A single arginine, long and positively charged, stands out in the mostly helical site that this antibody Fv faces on its target, a DUF721 domain-containing protein from a Bacteroidota bacterium. All structures and binding changes described here are computed, not measured.

Target sequence: MMKRSNDRHMSEAVKEMLRNLGLEQKLLQVKLINSWEKVMGKTVANRTTDLLVSDKKLFVSLSSASLRQELFSVRNEICEKLNQEVGEDVISEVIFR

Starting Fv: VH: EVQLVESGGGLVQPGGSLRLSCAASGFTIIDYFMHWVRQAPGKGLEWVGWINAEVDKTDYADSVKGRFTISADTSKNTAYLQMNSLRAEDTAVYYCAREEGYLDYWGQGTLVTVSS VL: DIQMTQSPSSLSASVGDRVTITCRASQDIFKFLAWYQQKPGKAPKLLIYSASNLASGVPSRFSGSGSGTDFTLTISSLQPEDFATYYCQQYFDSPWTFGQGTKVEIK

Modelled complex:
Amino acid sequence: MMKRSNDRHMSEAVKEMLRNLGLEQKLLQVKLINSWEKVMGKTVANRTTDLLVSDKKLFVSLSSASLRQELFSVRNEICEKLNQEVGEDVISEVIFR
Amino acid sequence: EVQLVESGGGLVQPGGSLRLSCAASGFTIIDYFMHWVRQAPGKGLEWVGWINAEVDKTDYADSVKGRFTISADTSKNTAYLQMNSLRAEDTAVYYCAREEGYLDYWGQGTLVTVSS
Amino acid sequence: DIQMTQSPSSLSASVGDRVTITCRASQDIFKFLAWYQQKPGKAPKLLIYSASNLASGVPSRFSGSGSGTDFTLTISSLQPEDFATYYCQQYFDSPWTFGQGTKVEIK
Repeated sequence: MMKRSNDRHMSEAVKEMLRNLGLEQKLLQVKLINSWEKVMGKTVANRTTDLLVSDKKLFVSLSSASLRQELFSVRNEICEKLNQEVGEDVISEVIFR
Repeated sequence: EVQLVESGGGLVQPGGSLRLSCAASGFTIIDYFMHWVRQAPGKGLEWVGWINAEVDKTDYADSVKGRFTISADTSKNTAYLQMNSLRAEDTAVYYCAREEGYLDYWGQGTLVTVSS
Repeated sequence: DIQMTQSPSSLSASVGDRVTITCRASQDIFKFLAWYQQKPGKAPKLLIYSASNLASGVPSRFSGSGSGTDFTLTISSLQPEDFATYYCQQYFDSPWTFGQGTKVEIK
């Protein structure tokens, strides 16, 4: 009869599971961002002004327009190498700005 | 027209010091990484280091780390290479170069000879 | 450090010959590879960036190819002004490193 009480407990368990999945996604995003220098080298890292993950996209801000164009030409390989380094498909594309 | 002019090379004794200048025109050095590259007589090219004058950050090859300092004076649009504790193996033509992702413009070079 | 190995270290060729110079990186550098030409007493001059892009004002007889670790500079028909030393250089990781050079001489 107290189906409402059981429904509330299931709702709280579902909320906690979703919170934990959200925390895991954020941790994976941080790991991916922290892998940037390892994957792309010090030259690119020293010319990177910002990194942000949003909607499975990595947004990369660069201080050089020439470097931006060079990285754009290999953007799919960058995406693959970053996901490989993390061990999960964290991002689906890389956006240069 | 982009130009880079190195100066300050000369003869110096081992253990001595020398300061090279790289005067830039046709662009503003604060907007670019500036590099030093050297070439010993009859030898290949060796990267020395770079400066990002906007954030005052530098990096150096291990062979010169701790002895050489790269700096910039943005008001004079000039980069500098301060060389201390010079050794015979530092004898080379020293070039400065601008980075547009790669080294697109080079100066004519200035010769440093380290000899007793 | 990323080592850059050029081959050959020197070659002799005639005007009109096709010349090929190779460069191998000790690890993956994507396409972050430049080629320079240097004549005696002069500064290096950029020929190729990003492995295959011609720098401004460089004749179309020069071409570059490769990605990862293996790269090639080709001069399709050697001209008298092309007798020089050629260097490859990686700009992927610090320290930036050059190949030992390839001297192209008249036969």

Numbering runs sequentially along each chain. Antibody residues are labelled VH or VL, and all others belong to the target.

The arginine is R47. In the starting design, the first lead, it forms a salt bridge with VH E99 and lies against VH F33. VL F30, F32 and F92 cover nonpolar residues including M40, V44, L71 and V74, while VL Y91 and W96 hydrogen-bond to T43.

## Design 1: VH F33L/E99A and VL S94T

With VH F33L/E99A and VL S94T in place, the target is predicted to be engaged about as well as by the current lead. Both VH positions let go of R47, VL 94 leaves K42, and hydrogen bonds from VH K57 to N46 and VL F92 to T43 disappear. The contacts do not explain why these losses cost so little.

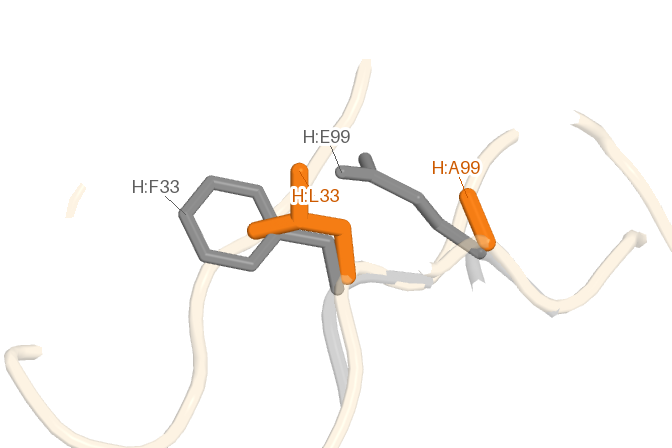
VH F33L/E99A, with the old binder overlaid on the new pose, old side chains gray and new ones orange; target residues, blue in other close-ups, are too distant to draw. Each close-up shows one of several predicted models, with close polar atoms joined by dashes; the text follows the consensus of the predictions, so the two can differ.

## Design 2: VH Y102F

The VH Y102F mutation is expected to leave affinity about the same. Either ring only grazes S66 and E70, so the tyrosine hydroxyl probably contributes little.

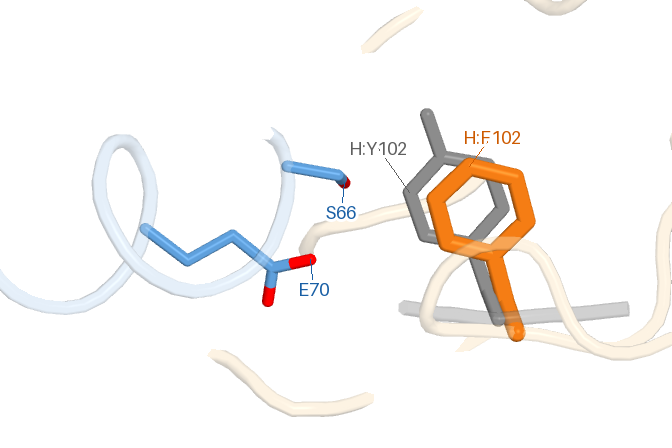
VH Y102F beside target S66 and E70.

## Design 3: VH E100D

VH E100D is expected to leave the complex about as strong as before. The shorter acid stops packing against S66 but keeps the backbone hydrogen bond to it, an interaction that needs no particular side-chain length.

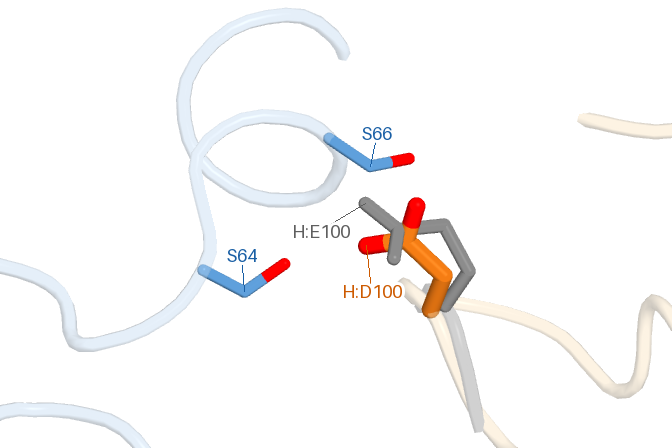
VH E100D with target S64 and S66.

## Design 4: VL F92T

For VL F92T, predicted affinity is essentially unaltered. Threonine gives up the ring's contacts with M40 and G41, but keeps the bond to T43 and adds backbone-to-backbone bonds with K42 and T43. VL F32 now reaches M40, and VL K31 pairs with E77. Such gains may offset the missing ring.

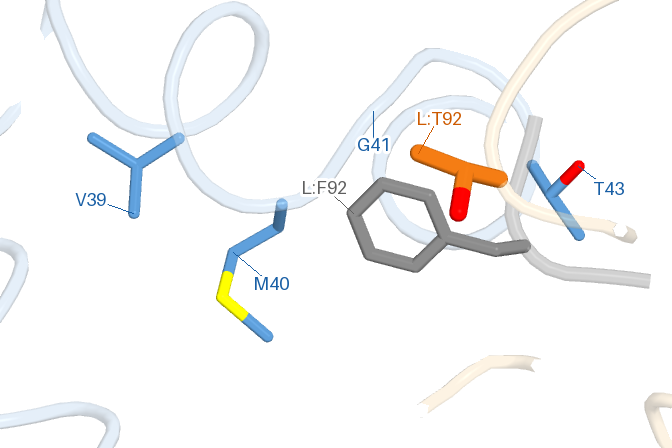
VL F92T with target V39, M40, G41 and T43.

## Design 5: VL D28A/S50A/D93H

The VL D28A/S50A/D93H variant is predicted to bind far more weakly than the current lead. In the lead, VL D28 pairs with K81 while lying near the like-charged E77, VL S50 rests against E70, and VL D93 hydrogen-bonds to the K42 backbone. The variant has no reliable modelled pose, and no single mutation can be blamed.

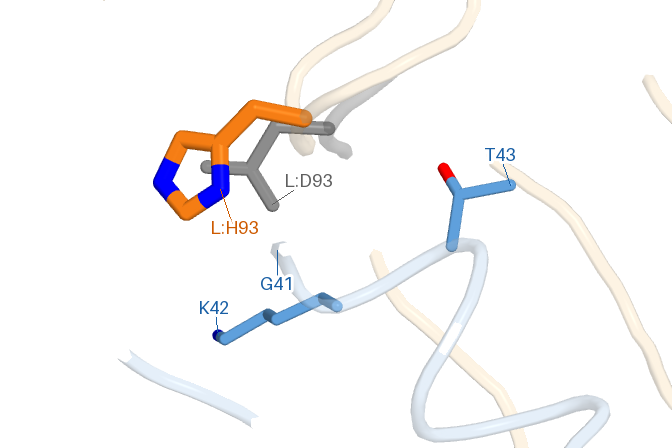
VL D93H with target G41, K42 and T43.

## Design 6: VL S94P

VL S94P looks like a step backward in predicted binding. Proline touches K42 as serine does, but neighboring VL D93 stops packing there and VH K57 loses its bond to N46. Design 1 tolerates both losses, so a likelier cause is proline's rigid backbone constraining CDR-L3.

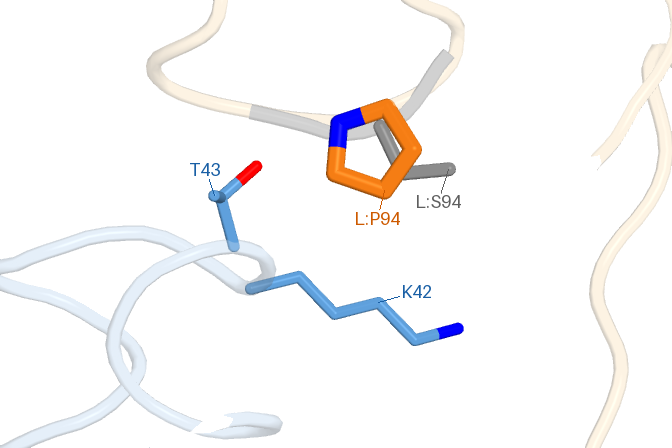
VL S94P beside target K42 and T43.

## Design 7: VL S50K

With VL S50K in place, the target is predicted to be engaged far worse than by the current lead. Lysine might seem a natural partner for E70, yet no dependable pose emerges. Serine already sits against that glutamate, so there may be no room for a long side chain.

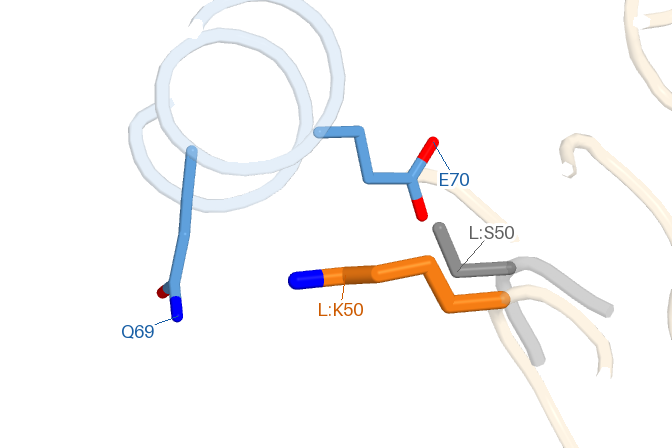
VL S50K near target Q69 and E70.

## Design 8: VH Y102R

The VH Y102R mutation boosts predicted affinity, and this design becomes the current lead. Like tyrosine, arginine only brushes S66 and E70, so direct contacts do not explain the gain. Longer-range attraction to E70 is plausible, since neither tyrosine nor phenylalanine offers a charge.

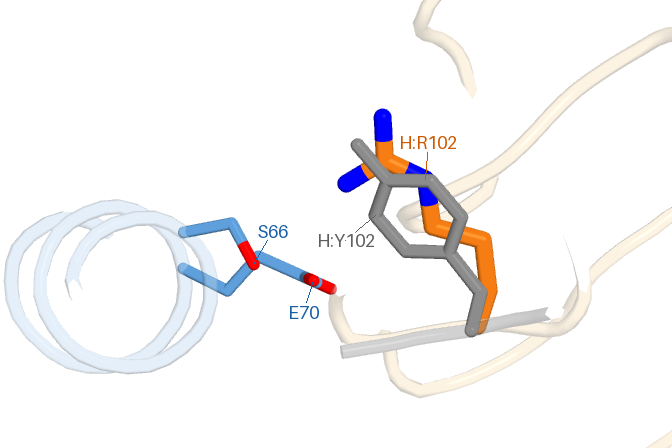
VH Y102R beside target S66 and E70.

## Design 9: VH G101L

VH G101L is expected to strengthen the complex, and it joins VH Y102R in the lead. Glycine offers just a backbone hydrogen bond to S66, whereas leucine nestles against R47, S66 and L67. VL F92 also gains backbone bonds to K42 and T43, though VH E100 loses its bond to S66. Filling an empty, partly nonpolar space probably outweighs the lost bonds.

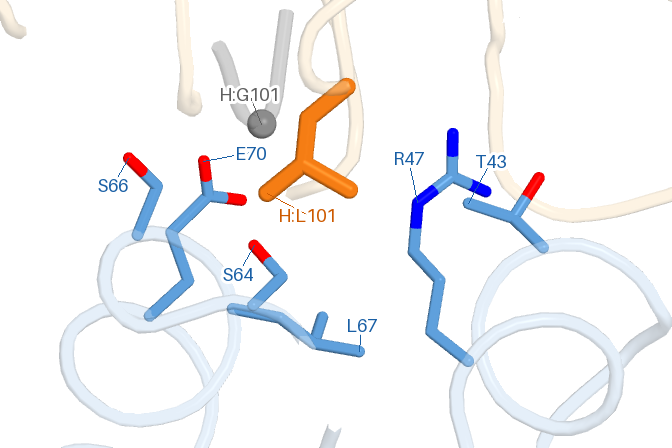
VH G101L among target T43, R47, S64, S66, L67 and E70.

## Design 10: VH F33Y/E99D and VL S94D

For VH F33Y/E99D with VL S94D, predicted affinity is improved, and all three mutations enter the lead. VH Y33 keeps a ring against R47 and adds a hydrogen bond to the N46 backbone. VH D99 preserves the R47 salt bridge. VL D94 settles against the positive K42, which serine now only skims, and VH L101 extends its contacts to E70. The new bond and the charge match may both help, but their shares cannot be separated.

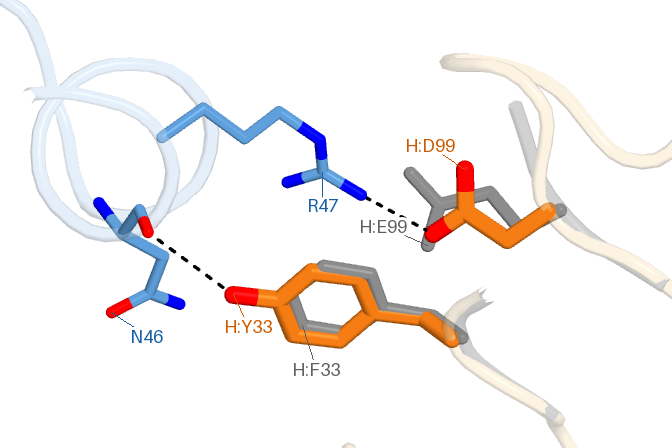
VH F33Y/E99D with target N46 and R47.

## Design 11: VH K57L

The VH K57L variant's predicted binding is on par with that of the current lead, which stays. By now the lysine hardly reaches N46, and leucine makes no lasting contact, suggesting a peripheral position.

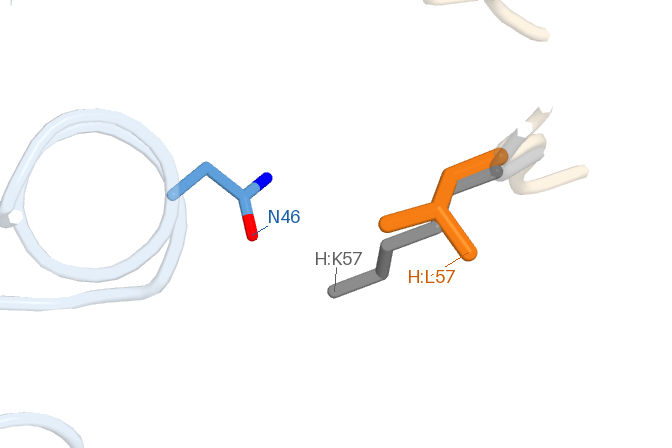
VH K57L near target N46.

## Design 12: VH W50Y

VH W50Y looks like a wash in predicted binding and is not kept. Tyrosine replaces tryptophan's packing on N46 with a hydrogen bond. VH K57 also bonds to N46, while VH Y33 loses its bond to that residue's backbone. These exchanges appear to balance.

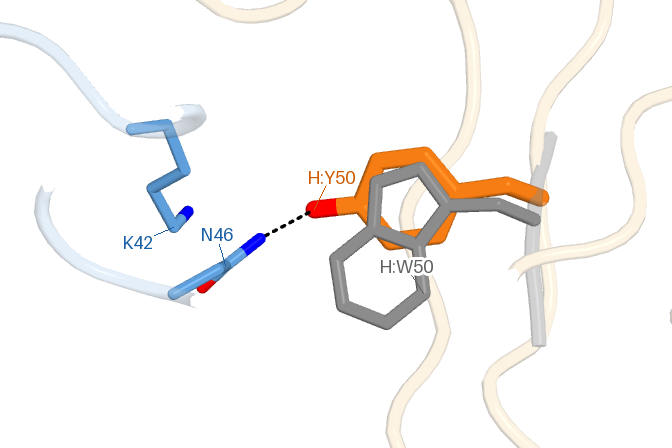
VH W50Y with target K42 and N46.

## Design 13: VH W50L/R102Y and VL F92S

With VH W50L/R102Y and VL F92S in place, predicted engagement is far worse than for the current lead. VH L50 loses N46, and VL S92 keeps its T43 bonds but uncovers M40 and G41. Reverting VH R102 removes the salt bridge it makes with E70 in this lead. The VH Y33 bond to N46, the VH D59 salt bridge with K42 and VH L101 packing on R47 also vanish. Design 8 suggests the reversion contributes, but the rest cannot be apportioned.

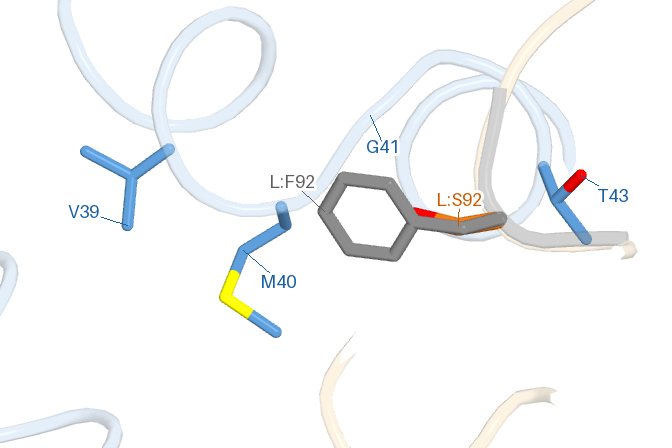
VL F92S with target V39, M40, G41 and T43.

## Design 14: VH Y33L/D59H and VL F30Y

The VH Y33L/D59H and VL F30Y mutations together severely compromise predicted affinity. VH L33 loses the N46 bond and scarcely meets R47, while VH H59 gives up the K42 salt bridge. VL Y30 bonds to the V39 backbone and still touches E77 and K81, but leaves M40, V74 and I78. Any of these losses could matter.

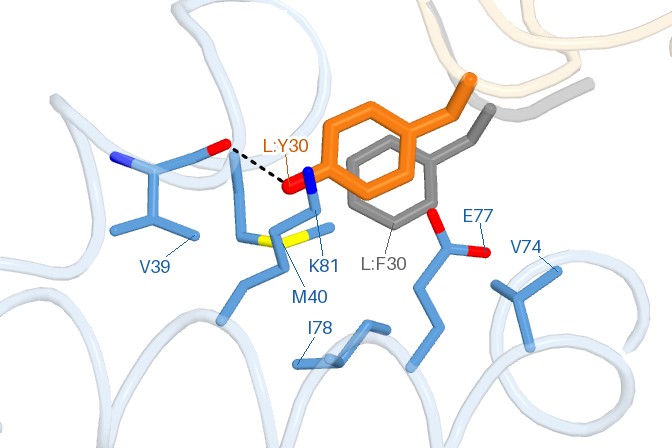
VL F30Y among target V39, M40, V74, E77, I78 and K81.

## Design 15: VL F30N

VL F30N is expected to weaken the complex. Phenylalanine spans M40, V74, E77, I78 and K81, whereas the small, polar asparagine only grazes K81. This patch appears to need a broad hydrophobic side chain, consistent with its partial uncovering in design 14.

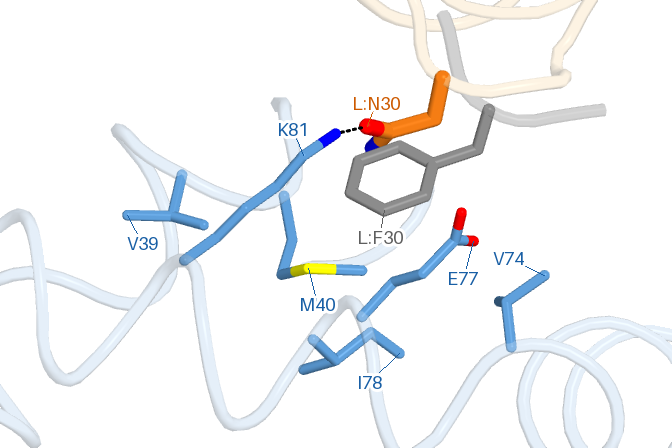
VL F30N among target V39, M40, V74, E77, I78 and K81.

## What the target favors

The best design overall is design 10, carrying VH F33Y/E99D/G101L/Y102R and VL S94D. It has a confidently modelled interface and is predicted to bind far better than the starting Fv.

Final Fv: VH: EVQLVESGGGLVQPGGSLRLSCAASGFTIIDYYMHWVRQAPGKGLEWVGWINAEVDKTDYADSVKGRFTISADTSKNTAYLQMNSLRAEDTAVYYCARDELRLDYWGQGTLVTVSS VL: DIQMTQSPSSLSASVGDRVTITCRASQDIFKFLAWYQQKPGKAPKLLIYSASNLASGVPSRFSGSGSGTDFTLTISSLQPEDFATYYCQQYFDDPWTFGQGTKVEIK

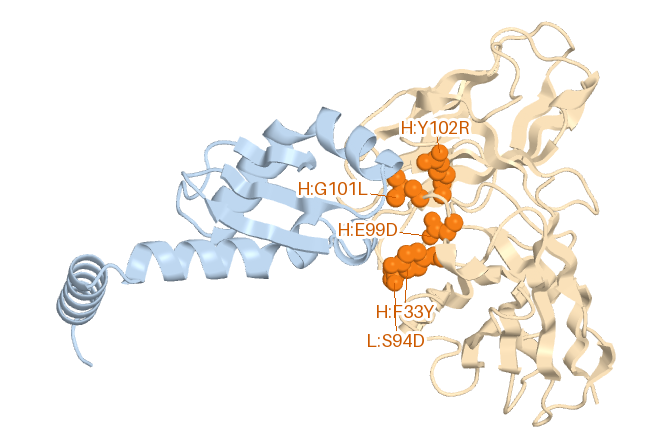
The whole final complex, with the target pale blue, the Fv pale orange and side chains that differ from the start as orange spheres.

The predictions most clearly favor leucine at VH 101 beside R47 and L67, arginine at VH 102 near E70, and phenylalanine at VL 30 over M40, V74 and I78. With support only as a group, they also favor tyrosine at VH 33 for N46 and R47, aspartate at VH 99 for R47, and aspartate at VL 94 for K42. The modelled interface further rests on VH D59 pairing with K42, VL F32 covering V44, L67 and L71, and VL Y91, F92 and W96 bonding to T43.

VH 57 and 100 tolerate the changes tried, VH 50 accepts either tryptophan or tyrosine, and VL 92 accepts threonine. The predictions disfavor lysine at VL 50, proline at VL 94 and a small polar residue at VL 30, and they caution against removing several salt bridges and aromatic contacts at once.